An arginine in a loop, just beyond a short isoleucine-rich strand, is the landmark of this site on UPF0102 protein KC653_00345, from candidate-phyla bacteria. The binder is a nanobody, numbered sequentially along its chain rather than by an antibody scheme.

Target sequence: MKQELGRKGEQAAAAYLVREGFTVLAKNITIRAGEIDLLALAPCGTLVIVEVKTRASQRFGSSLESLSRKKQQSLKRTARILVKKMSWKRAWRIDLIGIDVMNHGRAQLRHIKNVELVH

Starting nanobody: QVQLQESGGGLVQPGGSLRLSCAASGLTFRISSMGWFRQAPGKEREFVAMIHLRIGLTDYADSVKGRFTISRDNGKNTVYLQMDSLKPEDTAVYYCAADTNGGSYSIKPESLNSWGQGTQVTVSS

Predicted structure:
Amino acid sequence: MKQELGRKGEQAAAAYLVREGFTVLAKNITIRAGEIDLLALAPCGTLVIVEVKTRASQRFGSSLESLSRKKQQSLKRTARILVKKMSWKRAWRIDLIGIDVMNHGRAQLRHIKNVELVH
Amino acid sequence: QVQLQESGGGLVQPGGSLRLSCAASGLTFRISSMGWFRQAPGKEREFVAMIHLRIGLTDYADSVKGRFTISRDNGKNTVYLQMDSLKPEDTAVYYCAADTNGGSYSIKPESLNSWGQGTQVTVSS
Repeated sequence: MKQELGRKGEQAAAAYLVREGFTVLAKNITIRAGEIDLLALAPCGTLVIVEVKTRASQRFGSSLESLSRKKQQSLKRTARILVKKMSWKRAWRIDLIGIDVMNHGRAQLRHIKNVELVH
Repeated sequence: QVQLQESGGGLVQPGGSLRLSCAASGLTFRISSMGWFRQAPGKEREFVAMIHLRIGLTDYADSVKGRFTISRDNGKNTVYLQMDSLKPEDTAVYYCAADTNGGSYSIKPESLNSWGQGTQVTVSS
């Protein structure tokens, strides 16, 4: 079952992307190869696969701690398969959005563009 | 609520073709994806095909790839499953399913929240 914290984080990430001029194309894509949190089109026309990490944290930046090697490999493979299935021929990338939910329900968001994932 | 109505099932000889239709009604603006699952007697429901209505992403089970084609009607909330080169092992009840979770896409049955009543497809000599 998807957690309420994660759902709120994904909603916040989608709203942020729209405010930054992205077009959110799809959410929560599950294919055989794996799962993608958000799929968006950047203002420049680049296709962006977005991984969203949300944590209830006392420390700023904890949601941006490295993804496990296994998760990184899965994300990279799933993204490549998705792009191929869409027959996408233009530029694409993977971004990370980290959301730390602080006291009083306030959240801090960081957007790391074009993350380099392990092989 | 979203309601799904399948049609087009029936009896066909091996090598034959059928076209299934699934029409959606109700709160159809919520539908992001539609697809087909099937269940043979004594077996678990299995994924067949899925299409995302906005981005056109499609997926097929390996057992049907190259033989089945999912498509959608322009401007309507109807999806089709064209089934060619049918085999006896394709015999099953075929269910239409829809994802109404705001832009999502899943080939997992537990993630789909609207289901049709099913239509029987029988492939037999």

That arginine is the target's R32, which starts out in a salt bridge with binder D62. The nanobody's CDR3 loop runs along target K27 to R32, while CDR2 spans target V24 to A26 and the helix bearing L82 and K85.

Every structure and outcome here is a computer model's forecast, with nothing measured in a laboratory. Each trial makes substitutions in the incumbent, the best design so far, and is judged against it.

## Trial 1: I55M

Binder I55, in CDR2, rests against target L25. What happens with I55M, which offers a flexible, unbranched hydrophobic chain?

Prediction: Computed binding goes down sharply, and the nanobody has no reliable placement. Both residues are nonpolar, so the spot probably depends on isoleucine's particular shape. The starting design remains the incumbent.

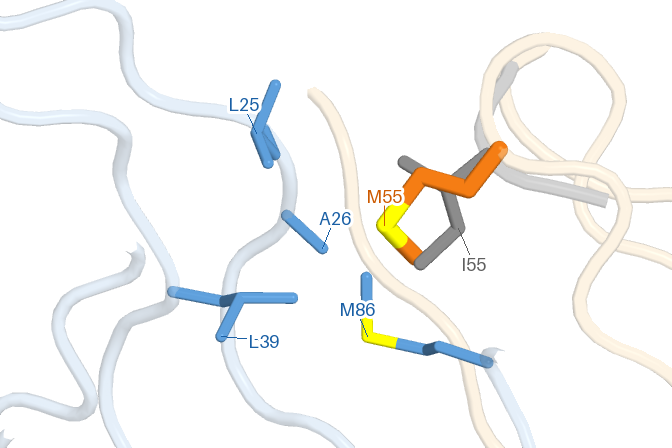
I55M near target L25, A26, L39 and M86, with the old side chain gray, the new one orange and target residues blue. Dashes in these pictures mark polar contacts in a single prediction; the text goes by what most predictions agree on, which may be fewer bonds.

## Trial 2: D59Y

In CDR2, D59 forms a salt bridge with target K85. How does D59Y, with its neutral aromatic ring, compare?

Prediction: The modelled interface deteriorates severely, leaving no trustworthy pose. Tyrosine cannot balance the lysine's charge, and its bulk may also crowd the site. D59 stays.

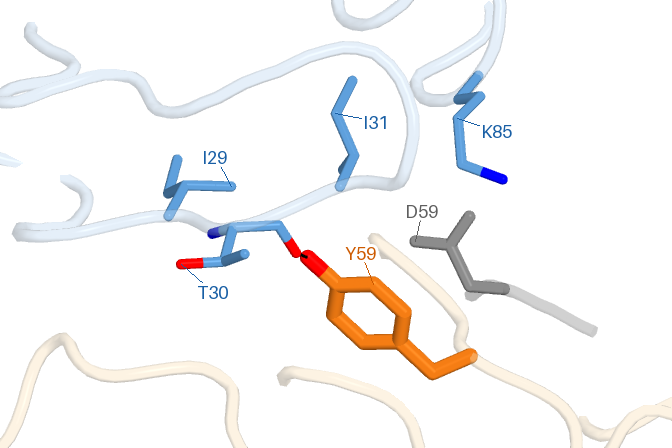
D59Y beside target I29, T30, I31 and K85.

## Trial 3: R54L

R54 reaches from CDR2 to hydrogen-bond with the backbone of target V24. What does the nonpolar substitution R54L do here?

Prediction: It is predicted to weaken binding greatly, and the model cannot settle on a complex. Leucine's side chain has no hydrogen-bond donor, so losing the link to V24 is a likely cause. The incumbent keeps R54.

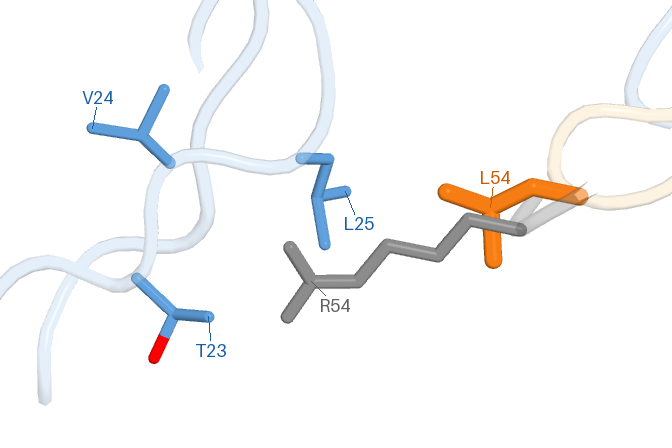
R54L next to target T23, V24 and L25.

## Trial 4: I107M

CDR3 residue I107 lies against target I31 and R32. How does the design respond to the longer, more mobile chain of I107M?

Prediction: Computed binding goes down steeply, with no dependable docking. A side chain branched close to the backbone may hold this stretch of CDR3 in shape better than methionine does. The substitution is dropped.

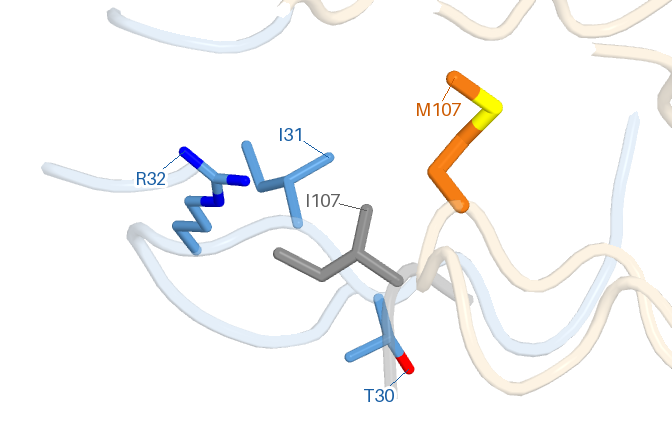
I107M with target T30, I31 and R32.

## Trial 5: L57N, G103P, Y105K

In CDR2, L57 packs against target L82 and K85. In CDR3, G103 pairs backbone to backbone with target K27, and Y105 does so with N28 and T30 while covering I29 and I31. What follows from L57N, G103P and Y105K together?

Prediction: The modelled interface deteriorates drastically and its geometry becomes uncertain. Two hydrophobic contacts turn polar, and proline restricts a backbone involved in pairing. Any of these could be responsible, and none is kept.

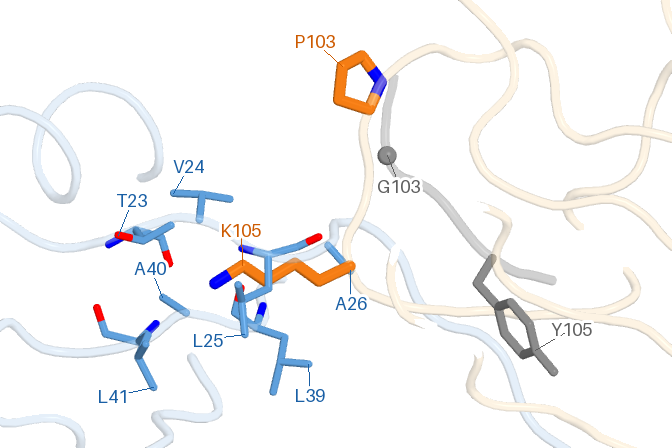
Y105K and G103P laid onto the earlier design's pose, with target T23 to A26 and L39 to L41.

## Trial 6: R54E

Binder R54 hydrogen-bonds to the backbone of target V24. What if R54E reverses its charge?

Prediction: A large drop in computed binding follows, without a credible pose. Glutamate is polar, but like leucine it cannot donate a side-chain hydrogen bond to a backbone carbonyl, which may explain both results. R54 remains.

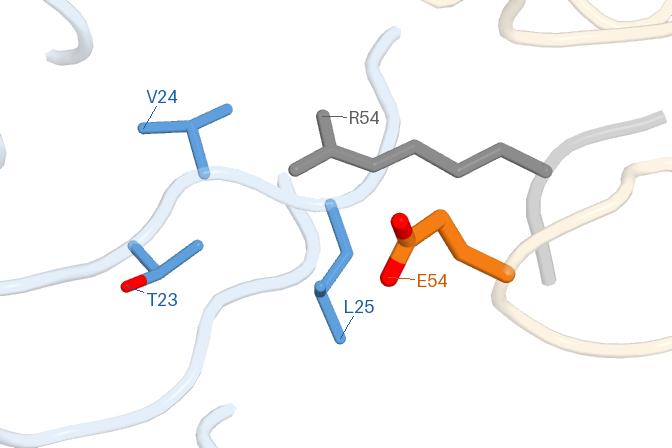
R54E alongside target T23, V24 and L25.

## Trial 7: L57R, G102K, S104N

Binder L57 sits on target L82 and K85, while in CDR3, G102 grazes target K27 and S104 rests on N28. How do the larger polar residues of L57R, G102K and S104N fare?

Prediction: The trio is predicted to weaken binding severely, and no convincing complex emerges. New positive charges near the target's lysines could be repelled, though the individual effects cannot be separated. The incumbent is unchanged.

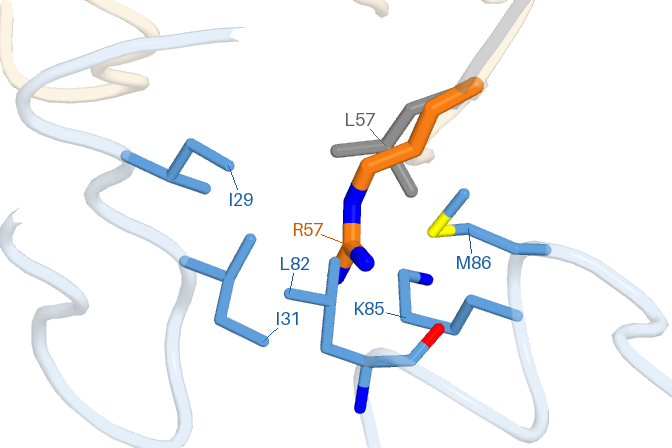
L57R laid onto the earlier design's pose, near target I29, I31, L82, K85 and M86.

## Trial 8: S104A, Y105F, I107V

Along CDR3, S104 contacts target N28, Y105 pairs with the backbone of N28 and T30 while covering I29 and I31, and I107 touches I31 and R32. What comes of trimming each with S104A, Y105F and I107V?

Prediction: The modelled interface improves, and this variant becomes the incumbent. A104 only brushes target K27 and N28. F105 keeps the backbone pairing and adds packing on T30. V107 gains a backbone hydrogen bond with T30 and packs on T30 and I31. Elsewhere, binder F47 meets target R32, and binder D59 hydrogen-bonds to that arginine's backbone. Smaller side chains may let the loop sit closer to the strand, but the credit belongs to the set.

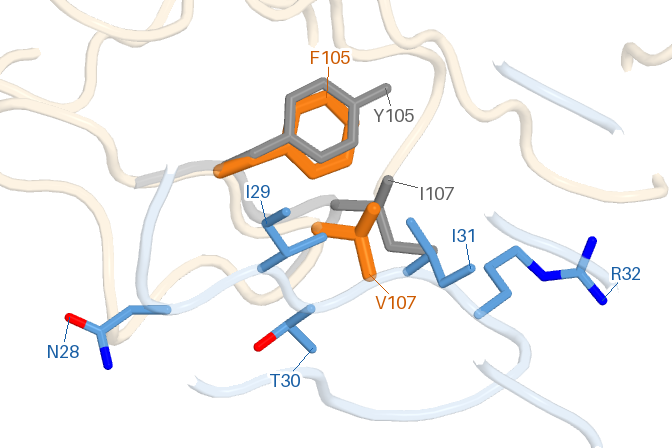
Y105F and I107V along target N28 to R32.

## Trial 9: F105H, V107L, K108P

Binder F105 and V107 pair with the target strand and pack on T30 and I31. Binder K108 touches T30 and forms a salt bridge with target E35. What is the effect of F105H, V107L and K108P?

Prediction: Computed binding goes down heavily, and the nanobody's position is unresolved. The set makes the ring more polar, moves the branch point at 107 and removes the charge facing E35, any of which might matter. All three are discarded.

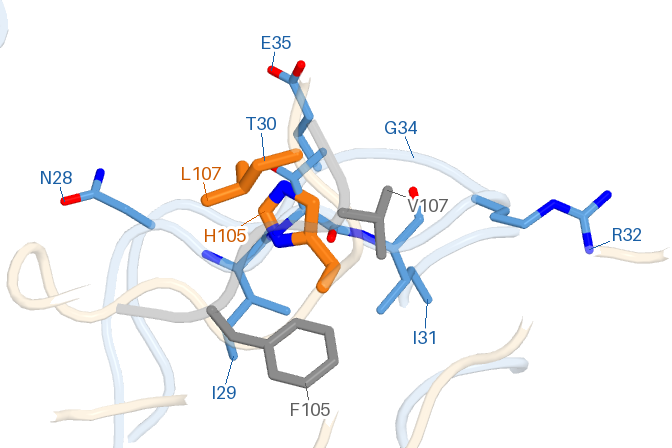
F105H and V107L laid onto the earlier design's pose, with target N28 to R32, G34 and E35.

## Trial 10: R54I

In the incumbent, R54 bonds to the backbone of target V24 and also leans on L25. How does R54I suit these neighbours?

Prediction: The modelled interface deteriorates. I54 holds no lasting contact with the target, even with nonpolar L25 nearby. As with leucine and glutamate, arginine's reach and donor groups seem to be what is missing, and R54 is retained.

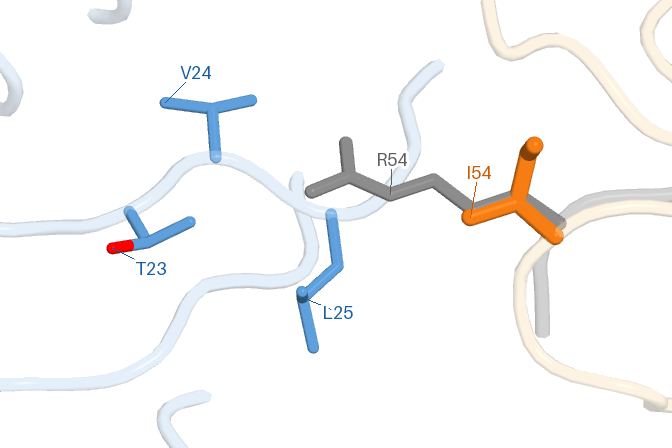
R54I close to target T23, V24 and L25.

## Trial 11: T58A

CDR2 residue T58 uses its backbone to hydrogen-bond with target K85. What happens when T58A shortens the side chain?

Prediction: The substitution is predicted to weaken binding. A58 only skims K85, binder F47 loses its packing on target R32, and binder K65 ends up near the like charge of K85. Threonine may help position the backbone that makes the bond, so a side chain can matter indirectly. T58 stays.

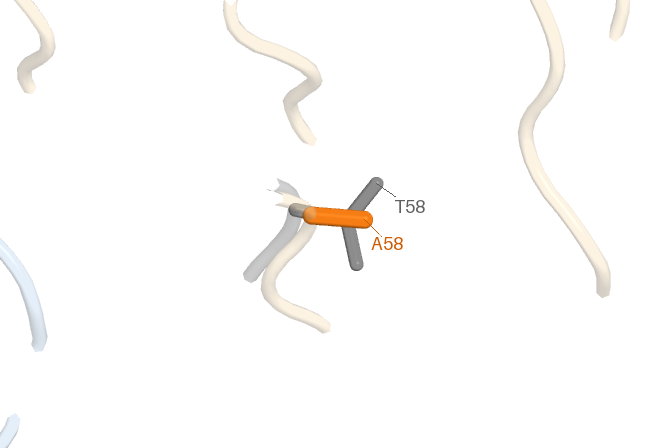
T58A, with no target residue close enough to be drawn.

## Trial 12: L57N, G103K, F105T

Binder L57 covers target L82 and K85, G103 pairs with the K27 backbone, and F105 lies across I29 to I31. Where do L57N, G103K and F105T take the design?

Prediction: Computed binding goes far down, and the model offers no firm pose. Hydrophobic surface is lost from both loops while a lysine arrives beside target K27. The causes are entangled, and the incumbent stands.

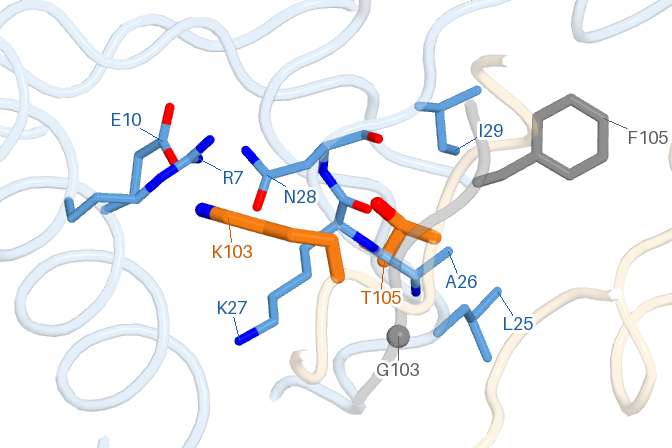
F105T and G103K laid onto the earlier design's pose, with target R7, E10 and L25 to I29.

## Trial 13: G102P

G102 makes only glancing contact with target K27. What does G102P do by exchanging the most flexible residue for the most constrained?

Prediction: The modelled interface improves greatly, making this the new incumbent. P102 still just grazes K27, and the contact gained is elsewhere, where binder D59 packs on target K85. The contacts hardly explain so large an effect. Proline may hold CDR3 in a shape ready to pair with the strand.

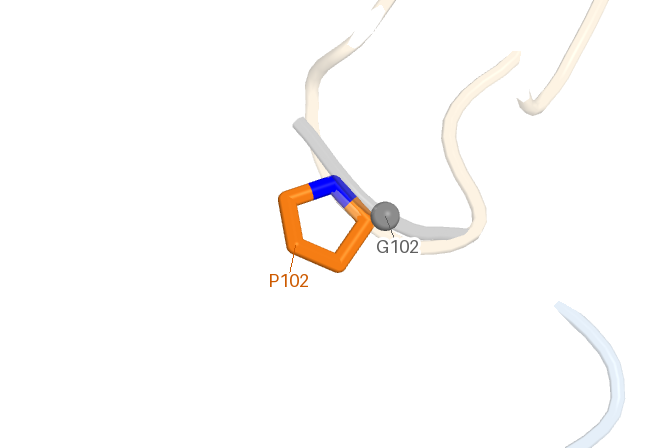
G102P, with no target residue near enough to be shown.

## Trial 14: L57G, D59A, G103A

Binder L57 packs on target L82 and K85. Binder D59 now touches I31, R32 and K85, bonding to the R32 backbone and pairing with the charge of K85. Binder G103 bonds to the K27 backbone. How do L57G, D59A and G103A play out?

Prediction: Together they are predicted to weaken binding markedly, with no well-defined complex. Losing the aspartate fits the D59Y result, but the lost leucine or the added methyl at 103 could contribute too. None is carried forward.

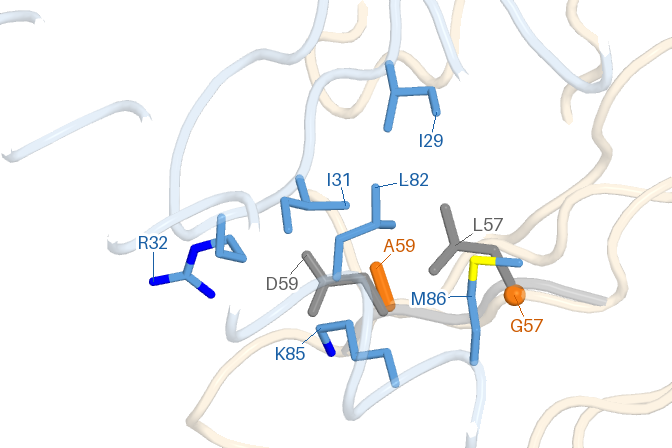
D59A and L57G laid onto the earlier design's pose, near target I29, I31, R32, L82, K85 and M86.

## Trial 15: I55G, G103L, K108R

Binder I55 touches target L25, G103 pairs with K27, and K108 meets T30 and E35. What results from I55G, G103L and K108R?

Prediction: The modelled interface deteriorates badly, and the docking is unreliable. Arginine preserves the charge at 108, so suspicion falls more on the missing side chain at 55 or the bulk at 103, though neither is isolated. The set is rejected.

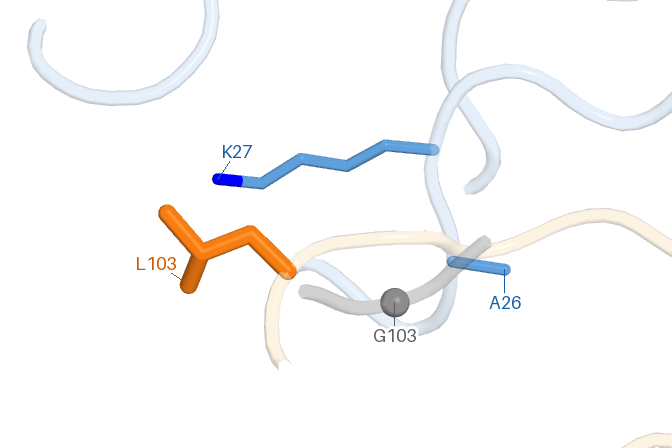
G103L laid onto the earlier design's pose, beside target A26 and K27.

## Trial 16: I55A

I55 packs against target L25. What changes when I55A leaves just a methyl group there?

Prediction: Computed binding goes down by a wide margin. A55 still contacts L25, so the contact alone does not explain the result. Taken with I55M, this suggests that isoleucine's size and branching both count. I55 is kept.

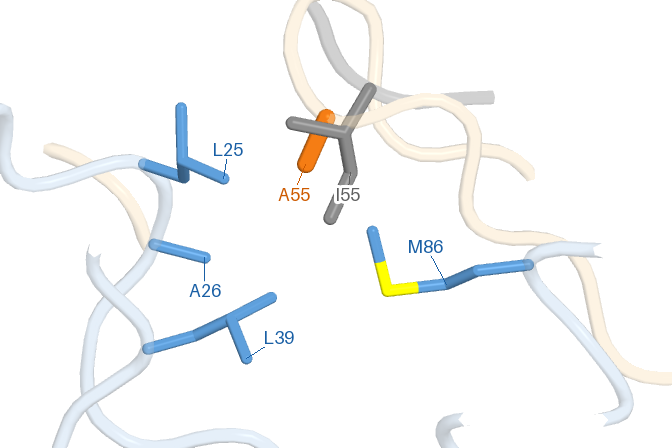
I55A among target L25, A26, L39 and M86.

## Trial 17: N101R

N101, in CDR3, has no persistent contact with the target. What does the long, positive side chain of N101R bring?

Prediction: It is predicted to strengthen binding, and the variant becomes the incumbent. R101 lightly touches target N28. That contact is too slender to explain the gain, and an effect on loop shape is only a possibility.

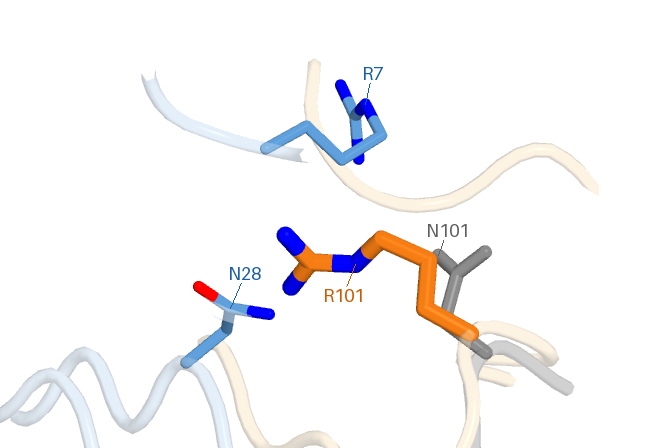
N101R near target R7 and N28.

## What the target wants

The best design overall carries N101R, G102P, S104A, Y105F and I107V, all in CDR3. Its interface is confidently modelled, and its predicted binding is far better than that of the start.

Final nanobody: QVQLQESGGGLVQPGGSLRLSCAASGLTFRISSMGWFRQAPGKEREFVAMIHLRIGLTDYADSVKGRFTISRDNGKNTVYLQMDSLKPEDTAVYYCAADTRPGAFSVKPESLNSWGQGTQVTVSS

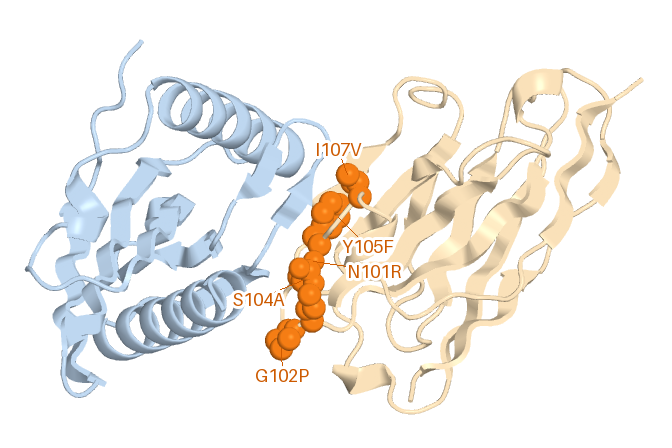
The whole final complex, with the target pale blue, the binder pale orange and side chains that differ from the start as orange spheres.

The predictions favor a CDR3 that pairs with the target backbone at K27 and T30, through binder G103, F105 and V107. They favor a nonpolar ring at 105 over target I29 to I31, a compact branched residue at 107, and proline at 102, apparently for loop shape. Small A104 works as part of a set, and R101 helps for unclear reasons.

Around that strand, the modelled interface matches the target's charges. Binder D59 pairs with target K85, binder D62 with R32, and binder K108 with E35, while binder F47 packs on R32. In CDR2, the predictions favor arginine at 54 to reach the V24 backbone, isoleucine at 55 and threonine at 58, with L57 covering target L82 and K85.

They argue against losing the donor at 54 or the acid at 59, reshaping I55, trimming T58, or placing methionine at 107. Replacing L57 or G103, or putting polar residues at 105, also looks risky, although those substitutions are only ever tried in combination.